The target is a bacterial thiol-disulfide isomerase-like protein.

Target sequence: MIRALGRCLVVGLLLGLAGASGAAQEAELPAWTGGPTPPLAVTDLDGRHHELTDYRGKVLLVNFWATWCAPCREELPSLEQLRDALRGRPFEVLAVNVNEGDSRVKRFLAEVPLRLPVLLDRTGDVQRAWKVRGLPATFLLDPEGSIRFWYLGELDWAQPKILRTVESLLPAAR

Starting minibinder sequence: LPRLDIINEDGDDDSDDYRVVIHGENLSPEDQEWLMDLVDSASNPREVEALFRAFQERERRRQ

The two are predicted to dock like this:
């Protein structure tokens, strides 16, 4: 309700049919209006601990996924491409698995390799704190750890507009 | 149009312990806004289904 009305209701029905041909506009990430960033403190598949404070000073893309979520799987390559395009920059992509056990996730990844850190929300506590009810769900955090943008559903994360959005949040190089 | 699968392990349509799998790539800005509103406002699988049906009816009228 609040988010839907953070925009003027006089919006743009005027050109609804201008979308002839059904060409999708370039993806634009909705701005986040859902309040303070929830906690994240979990281990990855290699047993390393991750907390949001570990990523202060970097832009962080937090992606929620599950092995049984087909659209989650479809977008994974583009997340890797985005990470690769920004290699060497203060940018990280974390793939947070929703409420699955280690052996199931490892078995899946043996057949569908992923070159991103895979974090395990084994209990679902992160998913609940972040109010993730739709998959895939992705959040883009600034270097101060504040969620700035989010997206619900699958996306081509490697498209130029997404790259520019991430770059706009990066700390100044000089 | 997006398609939604409701994942409800308990089978309780009034439970707030559910997830939605969203099928569809590069959703339009309008569909993305609607989907975010649905996810924010629905408290259980029954509400998700009702809101999604309303969206589908509205889209049919626009076509």
């Amino acid at each position: 309700m609040i988010r839907a009305l953070g925009r003027c209701l006089v919006v743009g029905l005027l050109l609804g049919l201008a979308g002839a041909s059904g060409a999708a506009q370039e993806a634009e990430l909705p701005a986040w209006t859902g309040g303070p960033t929830p906690p994240l403190a979990v281990t990855d598949l290699d047993g390393r601990h991750h907390e949001l404070t570990d990523y202060r000073g970097k832009v962080l893309l937090v992606n929620f996924w599950a092995t049984w979520c087909a659209p989650c799987r479809e977008e994974l390559p583009s997340l890797e491409q985005l990470r690769d395009a920004l290699r060497g920059r203060p940018f990280e992509v974390l793939a947070v698995n929703v409420n699955e056990g280690d052996s199931r996730v490892k078995r899946f990844l043996a057949e569908v390799p992923l070159r991103l850190p895979v974090l395990l929300d084994r209990t679902g506590d992160v998913q609940r704190a972040w109010k993730v009810r739709g998959l895939p769900a992705t959040f883009l955090l600034d270097p101060e750890g504040s969620i700035r943008f989010w997206y619900l559903g699958e996306l081509d994360w490697a498209q130029p507009k997404i790259l520019r959005t991430v770059e706009s949040l990066l700390p100044a190089a000089r | 149009l997006p398609r939604l699968d409701i994942i409800n392990e308990d089978g309780d349509d009034d439970s707030d312990d559910y997830r939605v799998v969203i099928h569809g790539e590069n959703l339009s800005p309008e569909d993305q806004e609607w989907l975010m509103d649905l996810v924010d406002s629905a408290s259980n699988p029954r509400e998700v289904e009702a809101l999604f049906r309303a969206f589908q009816e509205r889209e049919r009228r626009r076509q």

All structures here are computed, as is every verdict on whether a change strengthens, weakens or preserves binding; nothing was measured.

Following A to K at binder position 42, how does the mutant compare with the parent, the best design so far? It is predicted to bind worse. The small loop residue A42 only grazes target R133. A lysine might be repelled by that arginine, but the mutant cannot be placed reliably enough to tell.

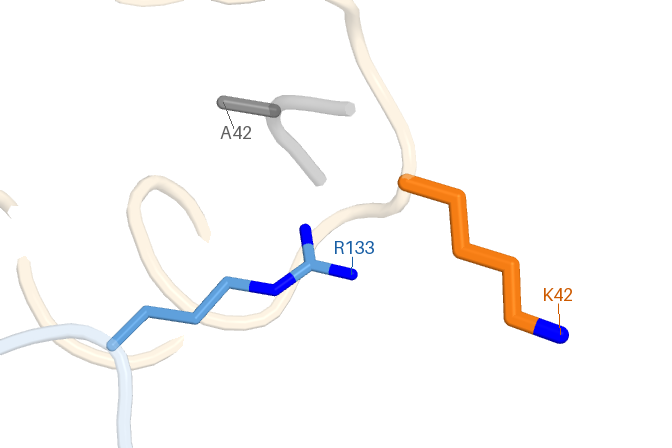
A to K at 42, overlaid on the parent's pose near target R133, with the old side chain gray, the new one orange and target residues blue. These views use one predicted model apiece and draw its polar contacts as dashes; the discussion ignores those that don't recur across predictions.

Do I to Y at position 7 and E to Q at position 25 make the binder less effective? No, it is predicted to be more effective, and becomes the parent. Strand residue Y7 rests on target W68, as isoleucine did. In a loop, E25 sat near the like charge of target E154, whereas neutral Q25 hydrogen-bonds to it, as does the binder's G24 backbone. Relieved repulsion is plausible, though neither replacement is tested alone.

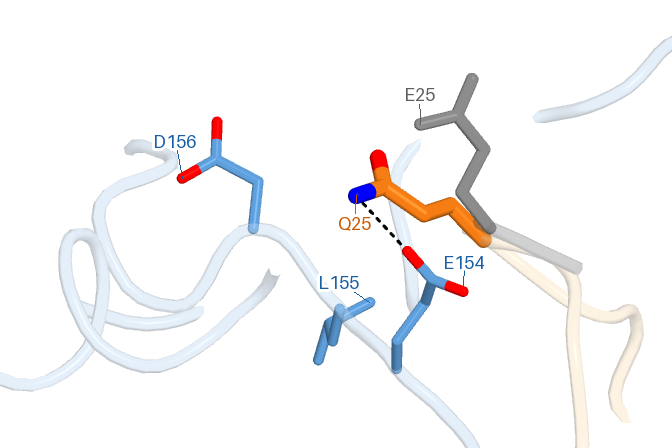
E to Q at 25, near target E154, L155 and D156.

Is R to I at position 19 an improvement or a regression? A predicted improvement, and it is kept. On the binder's second strand, R19 lay against target W68 and R133 and hydrogen-bonded to Q127. I19 gives up that bond and nestles against target W68, G134 and L135. A compact hydrophobic side chain probably suits this patch better than a positive charge beside an arginine.

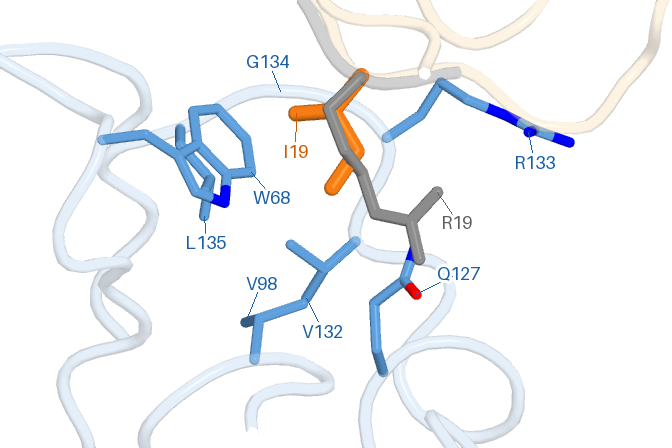
R to I at 19, among target W68, Q127, R133, G134 and L135.

How does a mutant with Y to L at position 7, Y to E at 18, H to V at 23 and V to M at 39 compare? Its predicted binding is far worse. L7 still meets target W68, but E18 lets go of target R133, V23 of target P71, and helix residue M39 of target L152. Any of these losses could matter.

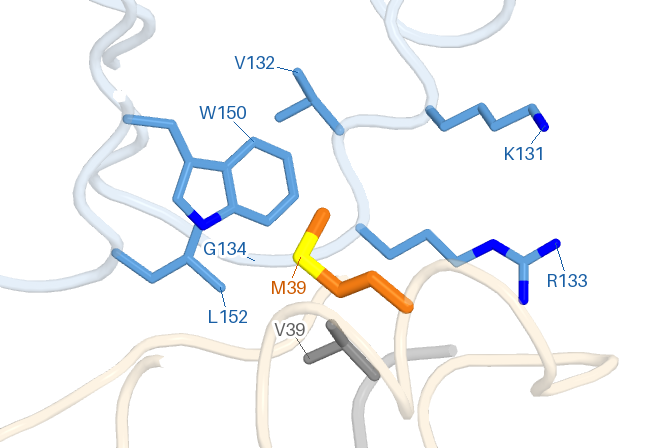
V to M at 39, near target R133 and L152.

Do Y to P at position 18, I to F at 22, Q to V at 25 and N to E at 26 weaken binding? Yes, greatly, by prediction, and no dependable pose emerges. In the parent, strand residue I22 fits against target G134, L152 and G153, while N26 hydrogen-bonds to target E154 and Q159. Crowding by phenylalanine, or a new acid near target E154, might be responsible.

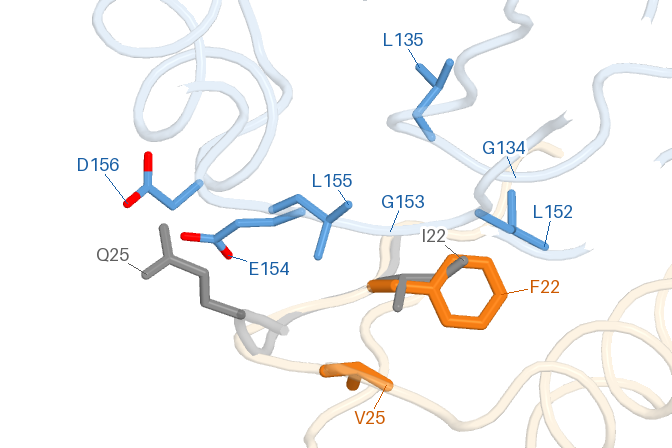
I to F at 22 and Q to V at 25, near target L135, L152, G153 and E154.

Does combining Y to F at position 18, E to R at 33 and W to F at 34 advance the design or set it back? Neither; it is predicted to perform on par, and the parent stays. Loop residue F18 leans on target R133 as tyrosine did, suggesting the hydroxyl is dispensable. Helix positions 33 and 34 make no lasting target contact in either design.

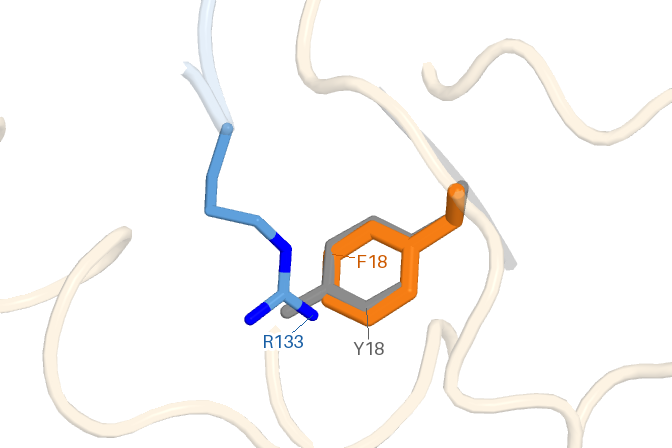
Y to F at 18, beside target R133.

After D to P at position 16, Y to F at 18 and E to L at 59, how does the binder fare? It is predicted to bind better, and all three carry forward. P16 loses a backbone hydrogen bond to target R133, F18 stays against that arginine, and L59 is off the interface. Elsewhere, binder P29 gains target E28 and P30, and binder L35 gains target L152. Proline may stiffen its loop, but the replaced residues' contacts do not explain the gain.

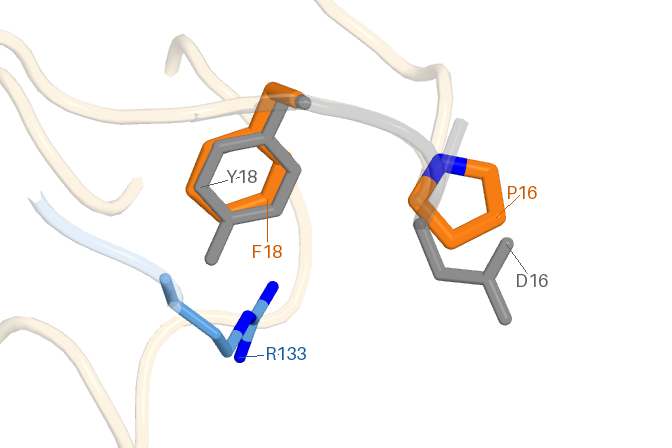
Y to F at 18 and D to P at 16, near target R133.

Do D to E at position 13 and A to S at 42 make the binder less effective? No, it is predicted to be about equally effective, and the parent stands. Position 13 stays clear of the target. S42 keeps alanine's backbone hydrogen bond to target R133, which needs no particular side chain.

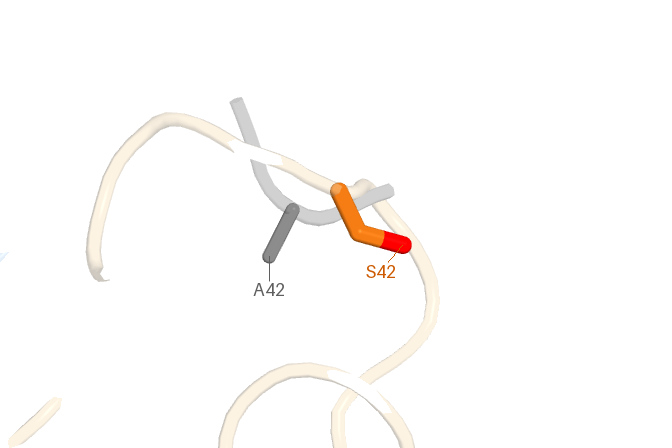
A to S at 42, with no target residue close enough to draw.

Is the mutant with V to Y at position 21 and Q to W at 32 a step forward or back? A large step back in predicted binding, with no reliable pose. Strand residue V21 fits against target W68 and P71. Helix residue Q32 touches target P30, W150, Y151 and L152, hydrogen-bonding to the L152 backbone. Large rings may overfill either site.

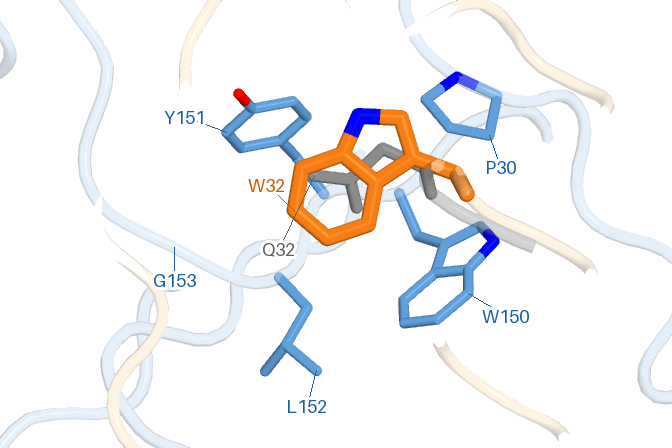
Q to W at 32, near target P30, W150, Y151 and L152.

With F to P at position 18, Q to D at 25, M to F at 36 and D to E at 40, how does binding compare? It is predicted to be far worse. P18 scarcely reaches target R133, D25 returns an acid to the side of target E154, and helix residue F36 keeps target W150 but loses L152. Binder E40 adds contact with target K131, apparently too little to compensate.

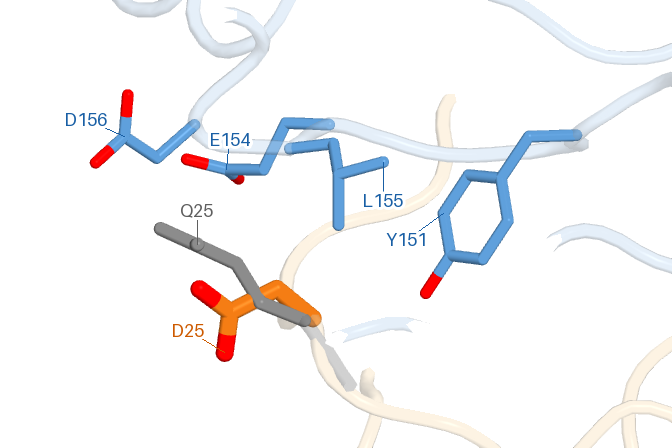
Q to D at 25, near target E154, L155 and D156.

Do F to V at position 18, L to M at 35 and D to E at 40 impair the binder? Yes, predicted binding falls sharply. V18 only brushes target R133, and helix residue M35 only brushes target L152, where the parent's residues sat firmly. E40 loses aspartate's backbone hydrogen bond to target R133. The interface seems to loosen in several places.

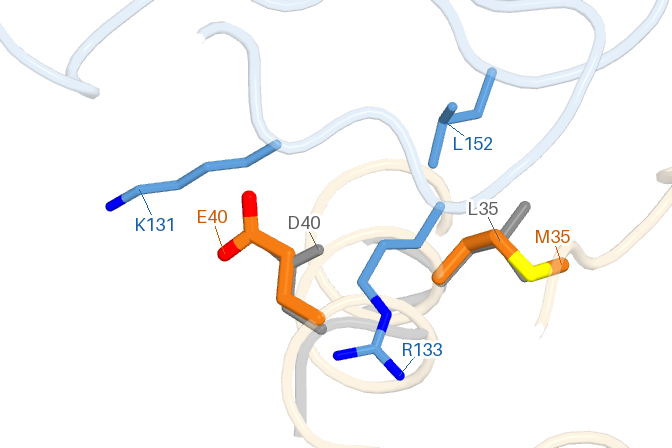
D to E at 40 and L to M at 35, near target K131, R133 and L152.

Is L to R at position 51 a gain or a loss? Neither; predicted binding is on par, and it is not adopted. This second-helix position has no stable target contact with either side chain, which probably explains the tolerance.

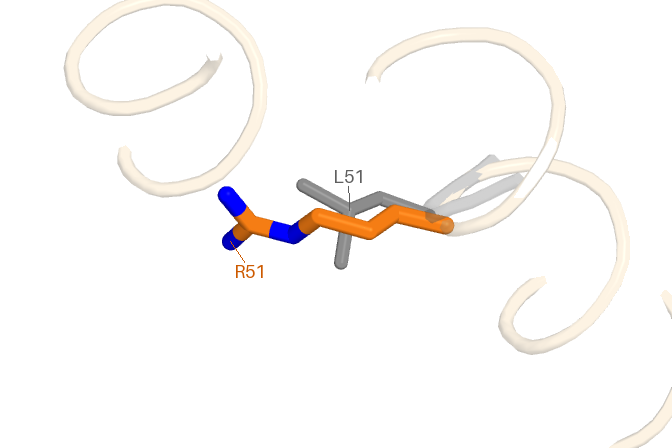
L to R at 51, with no target residue close enough to draw.

Following Y to M at position 7 and F to R at 18, where does the mutant stand? Far below the parent in predicted binding. M7 leaves target W68, and R18 hardly meets target R133. Both aromatic contacts fade together, and the two arginines may also repel each other.

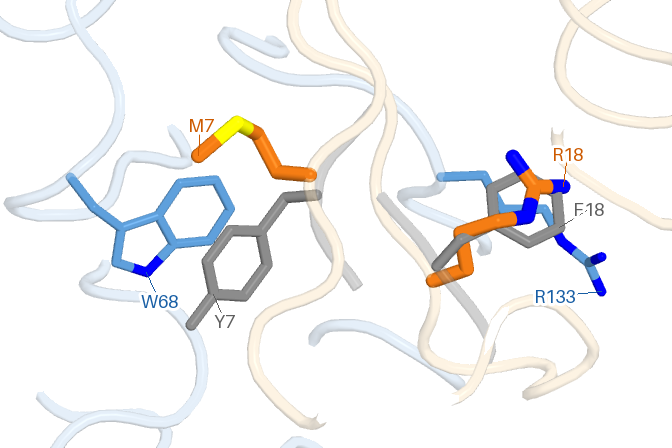
F to R at 18 and Y to M at 7, near target R133 and W68.

Do F to Q at position 18, I to V at 19, V to Q at 20 and V to W at 21 reduce binding? Yes, severely, in the prediction, and the pose is uncertain. In the parent, V20 pairs backbone to backbone with target R133 and L135, while its neighbors cover target W68. Changing the whole stretch may disturb that pairing.

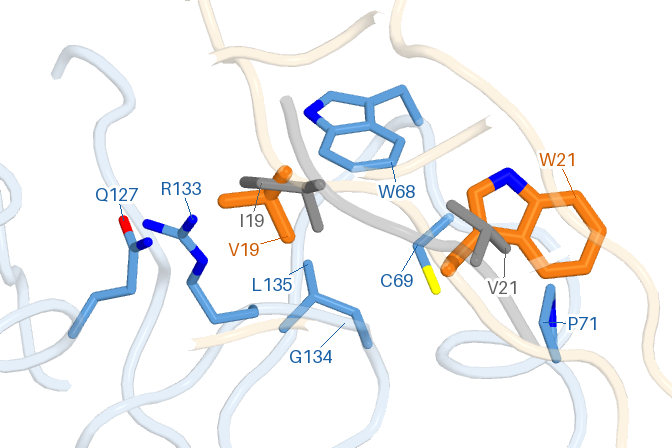
I to V at 19 and V to W at 21, near target W68, P71, G134 and L135.

Is the mutant with I to F at position 22, Q to E at 32 and L to I at 35 an improvement or a regression? A large predicted regression, with a shifted pose. F22 keeps its backbone bond to target L135, and E32 hydrogen-bonds to target Y151, but all three positions lose target L152. That leucine looks like an important hydrophobic anchor.

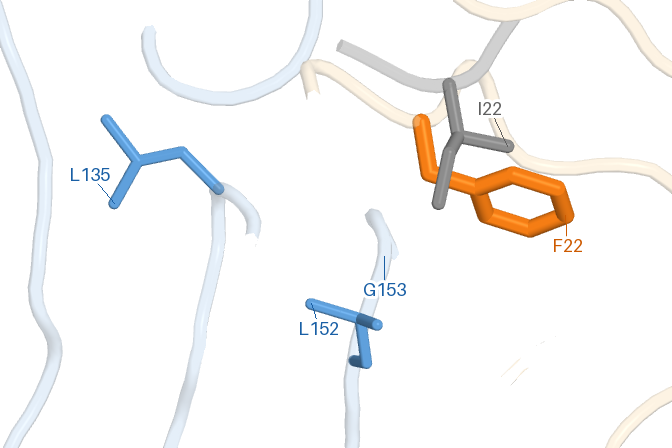
I to F at 22, with the parent overlaid on the new pose, near target L135, L152 and G153.

How does the binder compare after Y to F at position 7, V to E at 20 and E to P at 49? It is predicted to bind far worse, without a trustworthy pose. Position 7 previously rested on target W68. Glutamate could unsettle the strand pairing at 20, and proline could break the second helix, away from the target; the causes cannot be separated.

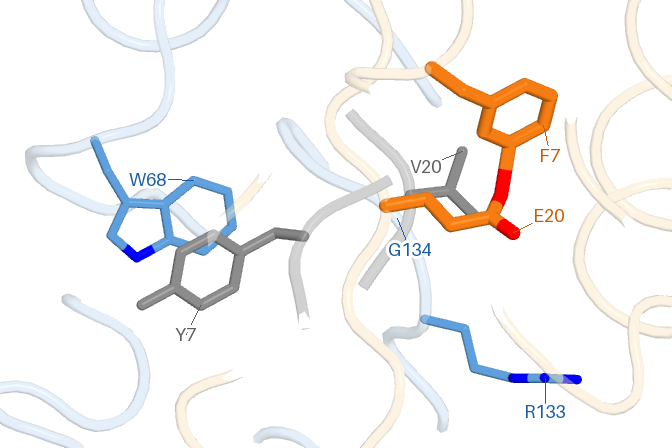
V to E at 20 and Y to F at 7, near target W68, R133 and G134.

Do D to E at position 13, D to Q at 40, E to R at 49 and A to E at 54 make the binder less effective? No, it is predicted to be more effective, and all four are kept. Of these, only helix residue Q40 touches the target. It retains the backbone hydrogen bond to target R133, lies against that arginine and adds a hydrogen bond to the target's K131 backbone. Its longer neutral amide may help, though the other replacements could contribute.

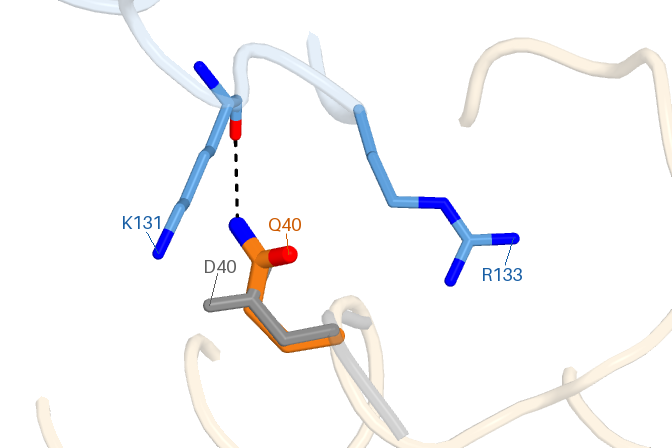
D to Q at 40, near target K131 and R133.

This mutant is the best overall, predicted to bind far better than the starting design, with a confidently modelled interface.

Final sequence: LPRLDIYNEDGDEDSPDFIVVIHGQNLSPEDQEWLMDLVQSASNPREVRALFREFQERLRRRQ

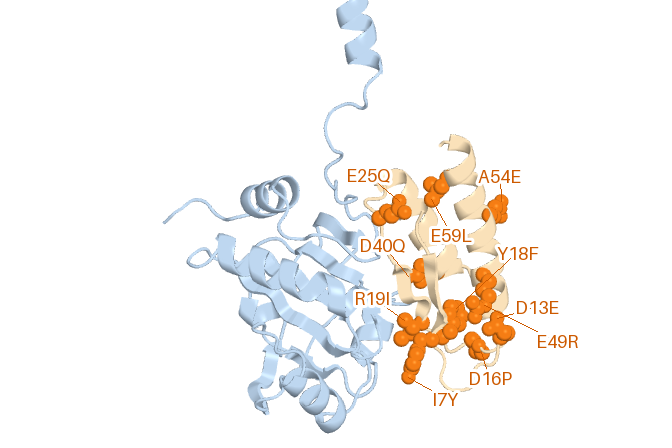
The final complex, with the target pale blue, the binder pale orange and side chains that differ from the start as orange spheres.

The predictions favor a binder strand whose V20 and I22 pair through their backbones with target R133 and L135. Around it, they favor compact hydrophobic side chains at 19, 21 and 22, with Y7 against target W68, H23 against target P71, and an aromatic ring at 18 against target R133. On the first helix, Q32, L35, M36 and V39 cover target L152, while Q40 reaches the target's K131 backbone.

They favor a neutral amide at 25 over an acid near target E154, and disfavor arginine at 19 and lysine at 42. Bulky rings at 21, 22 and 32, polar residues at 20 and non-aromatic residues at 18 also look best avoided, although each was tried only alongside other replacements.